The target was a DUF2867 domain-containing protein from Actinomycetes.

Target sequence: MSASADRFDRIDYRDTYSVALPEPMDAPAFCARILEAAPRWLEMLLSARDVVAGRLGFQTQERNYGRSVHLSVGGKFGPLVVRSIEADRVVCADSDPHLAFRAIFTTREGIAPRGSFTTEVQLNDTLGRAYFAVVKPFHRLIIPSLVSAPFPGKAVAE

Starting minibinder sequence: EEEEEEELETLLKYAIDLFIFAAAAAFAIEENGGDGDRDEVREIVQHALYFAFEIFRRVRRRRR

Folding the sequences together gives this model.
Amino acid sequence: MSASADRFDRIDYRDTYSVALPEPMDAPAFCARILEAAPRWLEMLLSARDVVAGRLGFQTQERNYGRSVHLSVGGKFGPLVVRSIEADRVVCADSDPHLAFRAIFTTREGIAPRGSFTTEVQLNDTLGRAYFAVVKPFHRLIIPSLVSAPFPGKAVAE
Amino acid sequence: EEEEEEELETLLKYAIDLFIFAAAAAFAIEENGGDGDRDEVREIVQHALYFAFEIFRRVRRRRR
Repeated sequence: MSASADRFDRIDYRDTYSVALPEPMDAPAFCARILEAAPRWLEMLLSARDVVAGRLGFQTQERNYGRSVHLSVGGKFGPLVVRSIEADRVVCADSDPHLAFRAIFTTREGIAPRGSFTTEVQLNDTLGRAYFAVVKPFHRLIIPSLVSAPFPGKAVAE
Repeated sequence: EEEEEEELETLLKYAIDLFIFAAAAAFAIEENGGDGDRDEVREIVQHALYFAFEIFRRVRRRRR
């Protein structure tokens, strides 16, 4: 099995939003802070999505989040599945034949600690490209707000 | 046939996701104090919903 099984053949879209951390923390803690600060309306929308998807015959696996988030490999946050958990990097991903994407939480320690959220997308055909074209403006609107929510500063585009 | 059913499931997922993104955009704008409250956001929401409805119609016709 190739060591690149979780690598994209190419990255068709990438962005990064970073924020100053008020204290050093590792990537799992950074990820957990963002998920725990997620607004209630977002949690309700994702729950509603899972109910609707189940009613339409899709496979769903809901997890109940309390306000204390537990990260585990294989855990789900909406469409994202946690693929790996390391001290400086948490990777979540989802894919289908038309597109693949992953969300990567990283932290950099030192005298000015920062957390970063990177989105990478591979677009495999016209349907995937059309879907992502519609999603992209929403992504660019929503993600900086979510990354900023638990921290005193605002996330900045890198 | 297995490939066709898998594609229909993917299309339905996309349609549902587009509805969710439209709702999320409305909430995110309100939470941020209206900084993104523009006619442009309304237009992208309308286009996303139109695309989702078209997907939904195609899937339902195929499943009948």

All structures and binding effects described here were predicted rather than measured, and experiments might show otherwise.

## Trial 1

Ala24Ile, in the binder's first helix, was combined with Arg63Lys in its second. The starting design had no reliable pose, so the original contacts were unknown. Predicted affinity was essentially unchanged, and the start remained the current lead. Ile24 lay against target Trp41, Leu42 and Ile142, while Lys63 found no consistent partner.

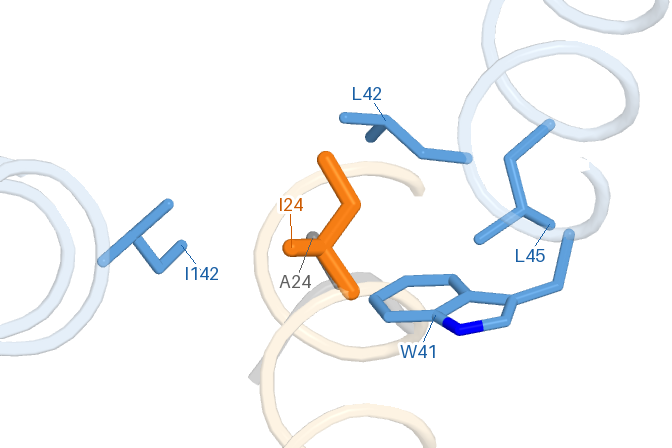
Binder mutation Ala24Ile near target Trp41, Leu42, Leu45 and Ile142, with the old side chain gray, the new one orange and target residues blue. Here and below, any dashes link polar atoms that lie close in one sampled model; a bond that most other predictions lack is treated as absent in the text.

## Trial 2

Ala24Val placed a smaller branched side chain at the same position, again with no original contacts to compare. The predicted effect was neutral, and the mutation was not kept. Val24 met target Trp41, Leu45 and Ile142, so this hydrophobic patch seemed to tolerate extra bulk without rewarding it.

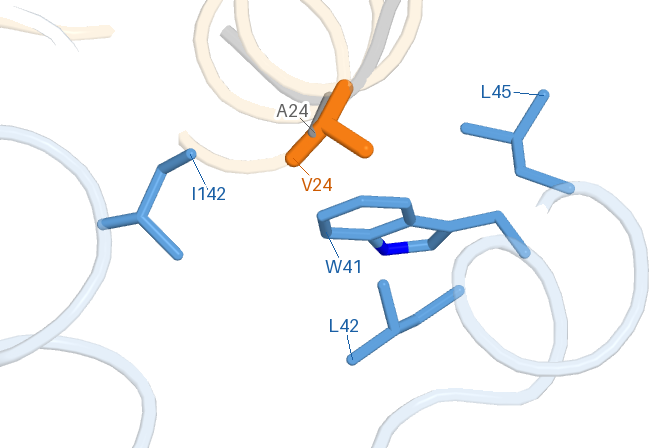
Ala24Val beside target Trp41, Leu42, Leu45 and Ile142.

## Trial 3

Leu18Tyr replaced a first-helix leucine, whose partners were undefined, with an aromatic residue. Predicted binding was weaker than for the current lead. The variant also lacked a dependable pose, leaving the cause unclear.

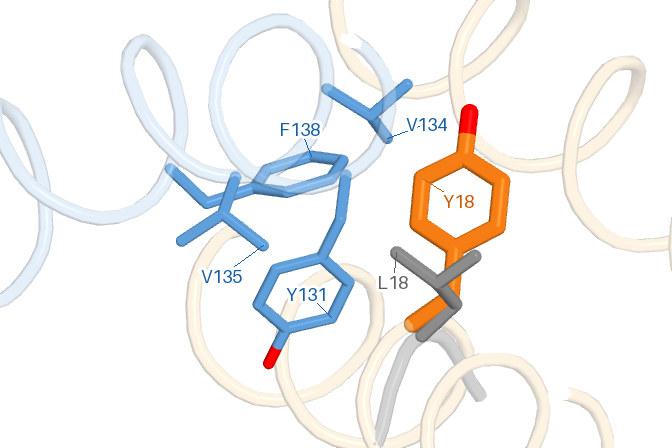
Leu18Tyr with target Tyr131, Val134, Val135 and Phe138.

## Trial 4

Phe21Met exchanged a ring for a flexible hydrophobic chain at another first-helix position without assigned contacts. The variant came out level with the current lead in the prediction and was set aside. Its placement on the target remained uncertain.

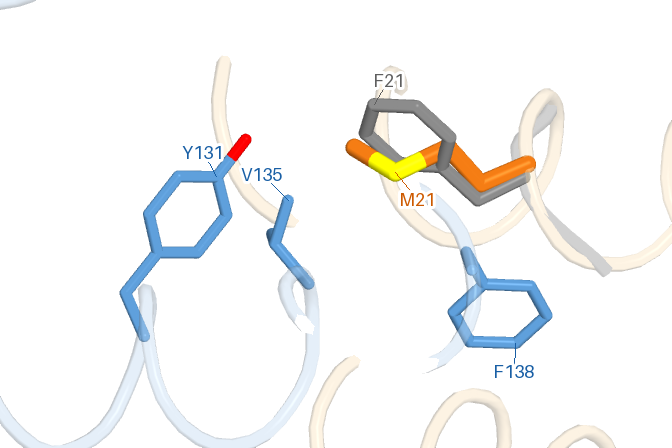
Phe21Met near target Tyr131, Val135 and Phe138.

## Trial 5

Asp17Pro removed a negative charge from the first helix, where the aspartate's partners were also unresolved. Predicted affinity decreased. No clear pose emerged, but proline lacks a backbone amide hydrogen and may have disrupted the helix.

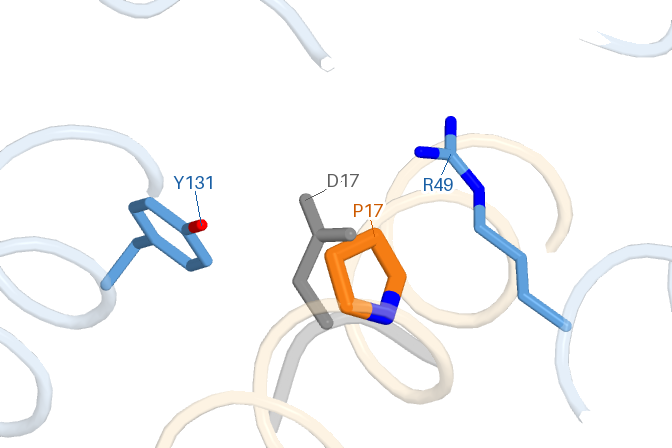
Asp17Pro alongside target Arg49 and Tyr131.

## Trial 6

Tyr14Ile took the ring and hydroxyl from a first-helix residue with no established contacts. The variant was expected to be a weaker binder, and the start remained the current lead. Neither design docked convincingly, so no particular interaction could be blamed.

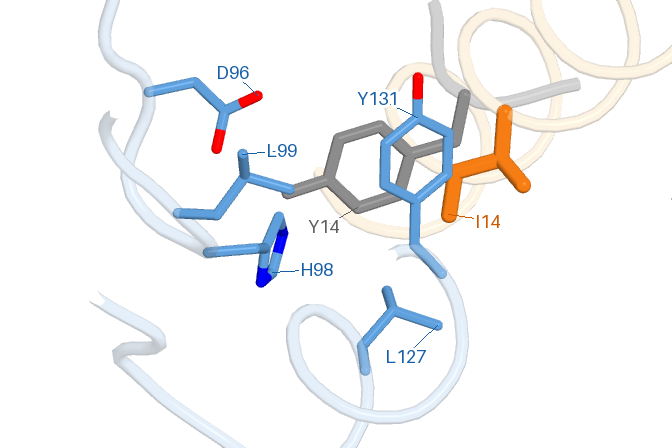
Tyr14Ile with target Asp96, His98, Leu99, Leu127 and Tyr131.

## Trial 7

Lys13Asn and Ala28Ile were introduced together in the first helix of the start, whose contacts were unknown. The pair came out ahead in the prediction and became the current lead, now with a defined pose. Asn13 hydrogen-bonded to target Arg49 and rested on Phe58, while Ile28 packed against Trp41, Leu141, Ile142 and Ser145. Removing a positive charge near Arg49 and filling a largely hydrophobic patch could both have helped, but their contributions were not separated.

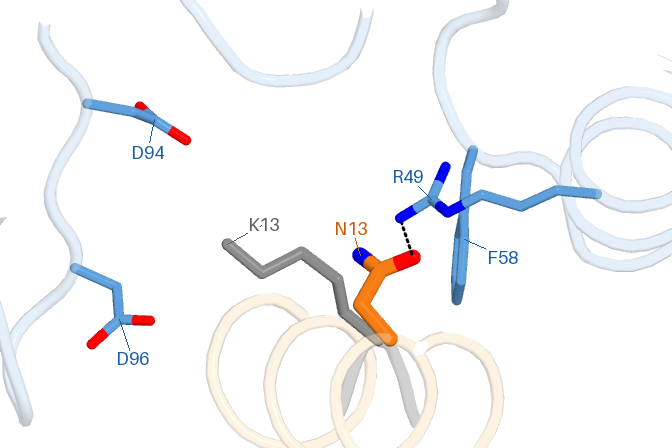
Lys13Asn among target Arg49, Phe58, Asp94 and Asp96.

## Trial 8

Asn32Arg changed a first-helix residue that made no persistent contact with the target. Predicted affinity increased, and the mutation was carried forward. Arg32 only grazed target Ser145, which did little to explain the gain.

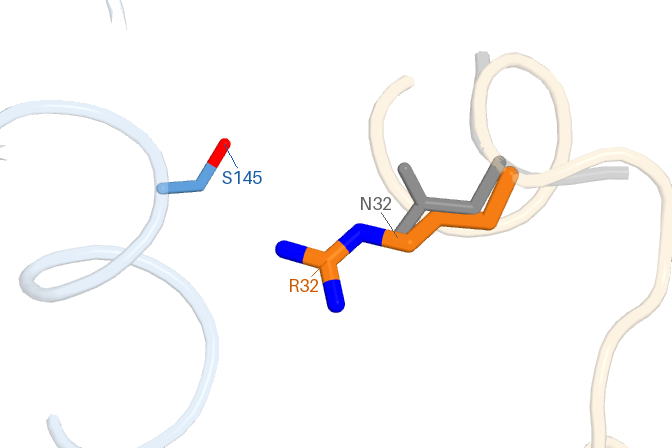
Asn32Arg near target Ser145.

## Trial 9

Glu7Asp shortened a first-helix side chain that hydrogen-bonded to target His98. The predicted effect was strongly negative, and glutamate was retained. Asp7 kept the bond, but binder Thr10 shifted from target Asp96 to His98, binder Tyr14 lost its packing on His98, and binder Asp17 gained a hydrogen bond to target Tyr131. Reaching His98 with a shorter chain may have pulled the helix into a less favorable position.

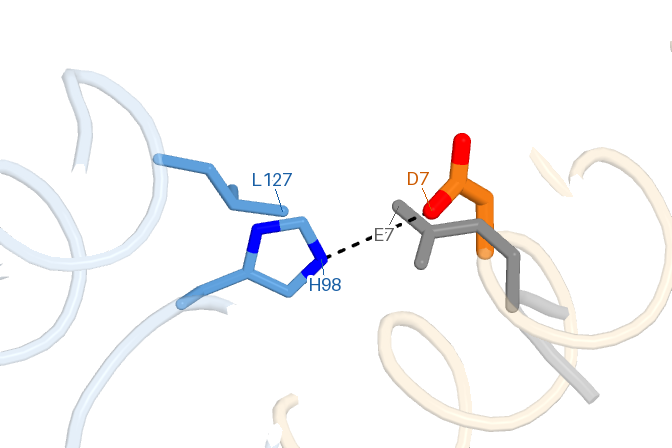
Glu7Asp beside target His98 and Leu127.

## Trial 10

Leu11Val trimmed a first-helix residue that packed against target Leu127. The variant fell far behind the current lead in the prediction. It no longer had a well-defined pose, perhaps because valine has less reach than leucine and is less suited to a helix.

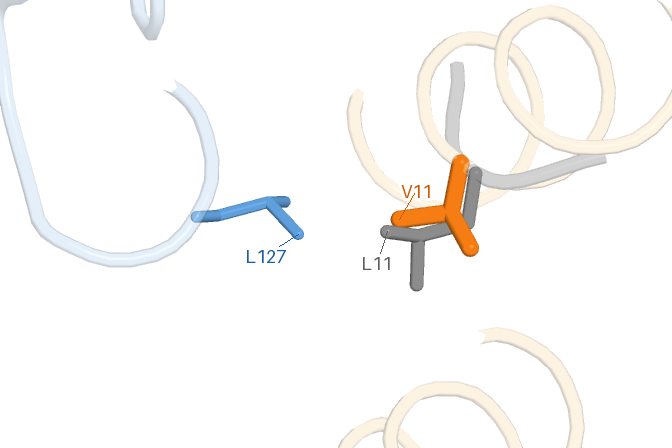
Leu11Val next to target Leu127.

## Trial 11

Ile44Asn put a polar side chain in the second helix, where isoleucine had touched target Pro137 and Phe138. Predicted binding was stronger, making this the current lead. Asn44 lay against the same residues, so the contacts offered no explanation, although they suggested that a hydrophobic side chain was unnecessary here.

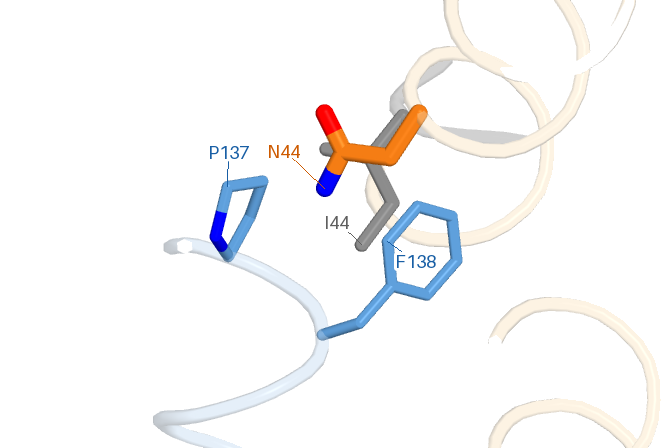
Ile44Asn by target Pro137 and Phe138.

## Trial 12

Tyr14Leu replaced a tyrosine that, in the current lead, hydrogen-bonded to target Asp96 and packed against Asp96, His98, Leu127 and Tyr131. Predicted affinity decreased sharply, and the mutation was discarded. No reliable pose remained. Like isoleucine earlier, leucine offered neither a broad ring nor a hydroxyl, suggesting that this partly polar site favored one or both.

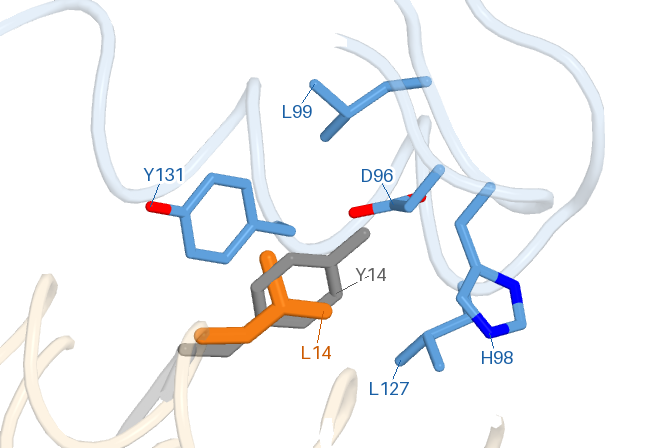
Tyr14Leu among target Asp96, His98, Leu99, Leu127 and Tyr131.

## Trial 13

Leu11Phe enlarged the binder residue resting on target Leu127. This variant was expected to be a much weaker binder and was not adopted. Its pose became uncertain, as with valine, suggesting that the site suited leucine's particular size and shape.

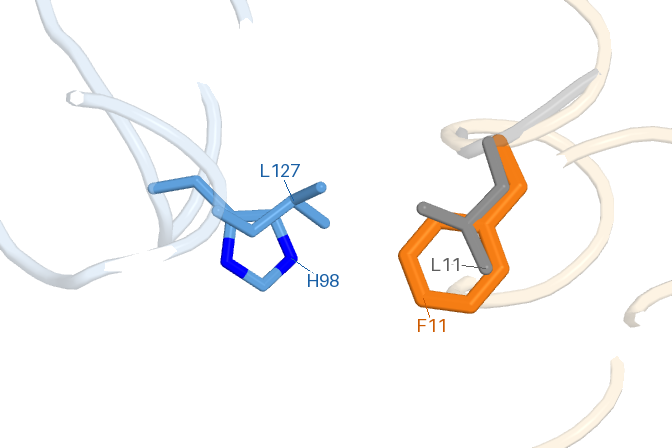
Leu11Phe near target His98 and Leu127.

## Trial 14

Arg64Gln neutralized the side chain of the binder's C-terminal residue, which had no steady partner on the target. The predicted effect was positive, and the variant became the current lead. Gln64 likewise stayed clear of the target, but binder Phe21 gained contact with target Ile142. Any benefit was presumably indirect.

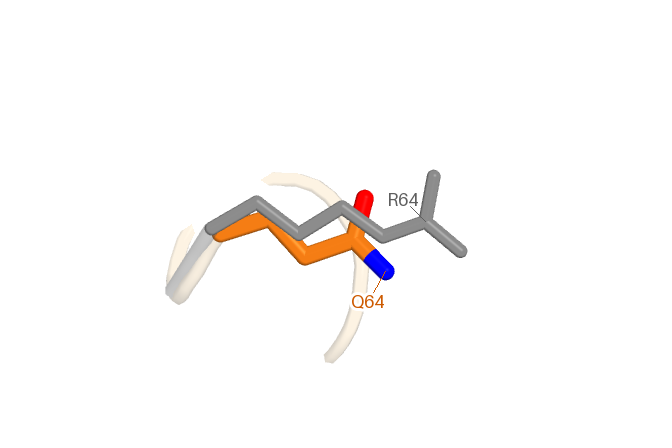
Arg64Gln, with no target residue close enough to be drawn.

## Trial 15

Ala25Pro altered a first-helix residue lying against target Phe138. The variant came out behind in the prediction, so alanine stayed. Pro25 touched Phe138 and also Leu141, but binder Ala22, Phe27 and Ile29 lost their contacts with target Phe138, Leu45 and Leu141, respectively. Proline probably distorted the helix and displaced these neighbors.

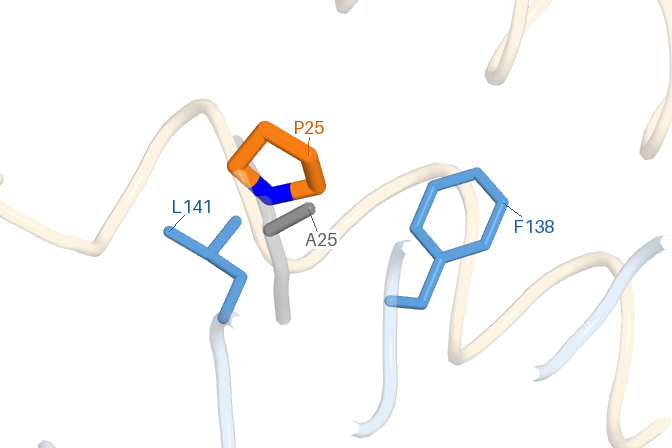
Ala25Pro against target Phe138 and Leu141.

## Trial 16

Ile28Arg introduced a charge where the binder had packed against target Trp41, Leu141, Ile142 and Ser145. Predicted binding was far weaker, and isoleucine was kept. Arg28 still touched Leu141 and hydrogen-bonded to its backbone and to Ser145, but it left Trp41 and Ile142. Binder Asn13, Phe21 and Ala22 also lost packing on target Phe58, Ile142 and Phe138, respectively. The new hydrogen bonds apparently could not replace the hydrophobic fit.

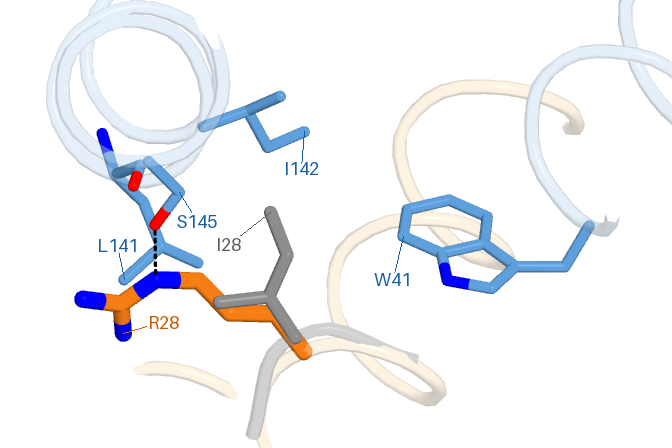
Ile28Arg among target Trp41, Leu141, Ile142 and Ser145.

## Trial 17

Ile20Val removed one carbon from a first-helix side chain that contacted target Leu45 and Arg49. Predicted affinity hardly moved, and the current lead stood. Val20 reached only Arg49, and binder Phe21 lost its contact with target Ile142, so the missing contacts appeared dispensable in this variant.

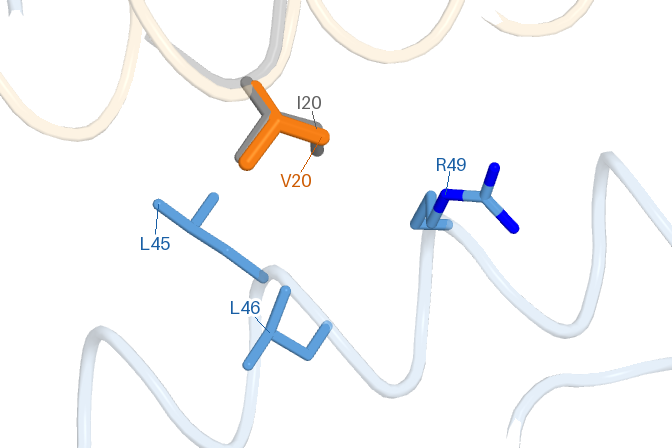
Ile20Val near target Leu45, Leu46 and Arg49.

## Trial 18

Ala23Val added bulk to a first-helix position touching target Leu45. The predicted effect was negative, and the mutation was not kept. Val23 maintained that contact, but binder Phe27, a helical turn away, lost its own with Leu45. The branched side chain may have crowded the site.

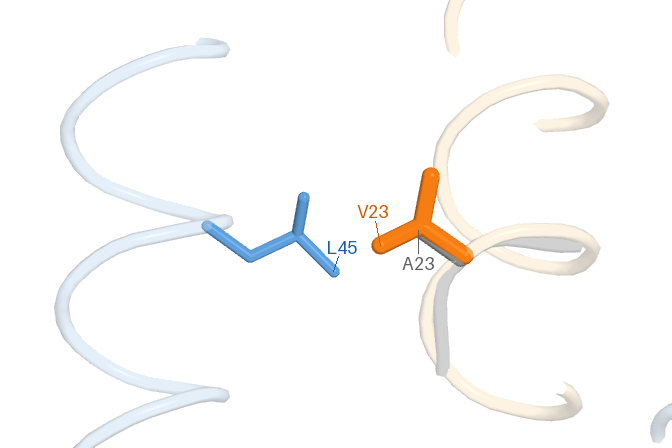
Ala23Val beside target Leu45.

## The overall best design

The best design came from trial 14 and carried Lys13Asn, Ala28Ile, Asn32Arg, Ile44Asn and Arg64Gln. It was expected to be a much stronger binder than the start, and its interface was predicted with confidence.

Final sequence: EEEEEEELETLLNYAIDLFIFAAAAAFIIEERGGDGDRDEVRENVQHALYFAFEIFRRVRRRRQ

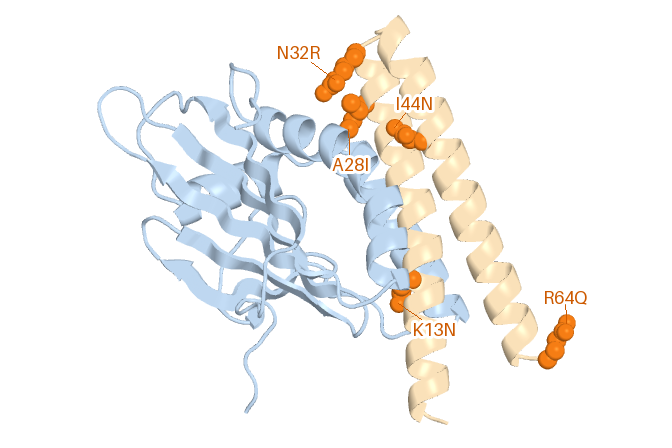
The whole final complex, with the target pale blue, the binder pale orange and side chains that differ from the start as orange spheres.

The predictions favored a long first helix with closely fitted side chains. Near its N-terminus, they preferred glutamate at position 7 to reach target His98, leucine at 11 against Leu127, and tyrosine at 14 to bond with Asp96 and pack on His98, Leu127 and Tyr131. Target Arg49 was met by polar partners, through a hydrogen bond from binder Asn13 and a salt bridge from Asp17.

Further along, the modelled interface was mainly hydrophobic. Binder Leu18 covered target Tyr131 and Val134, Phe21 met Val135, Phe138 and Ile142, and Ile28 sat against Trp41, Leu141 and Ile142. Alanine suited positions 23 and 25, while modest hydrophobic substitutions were tolerated at 20 and, in the starting design, at 21 and 24. The second helix added contacts from Asn44, Val45 and Ala48 to target Phe138, and from Phe51 to Ala130, Tyr131 and Val134. Arg32, Asn44 and Gln64 were favored for reasons the contacts left unclear.

The predictions argued against shortening binder Glu7, resizing Leu11, making Tyr14 aliphatic, placing tyrosine at 18 or valine at 23, putting proline within the first helix, and trading the hydrophobic packing of Ile28 for a charged side chain.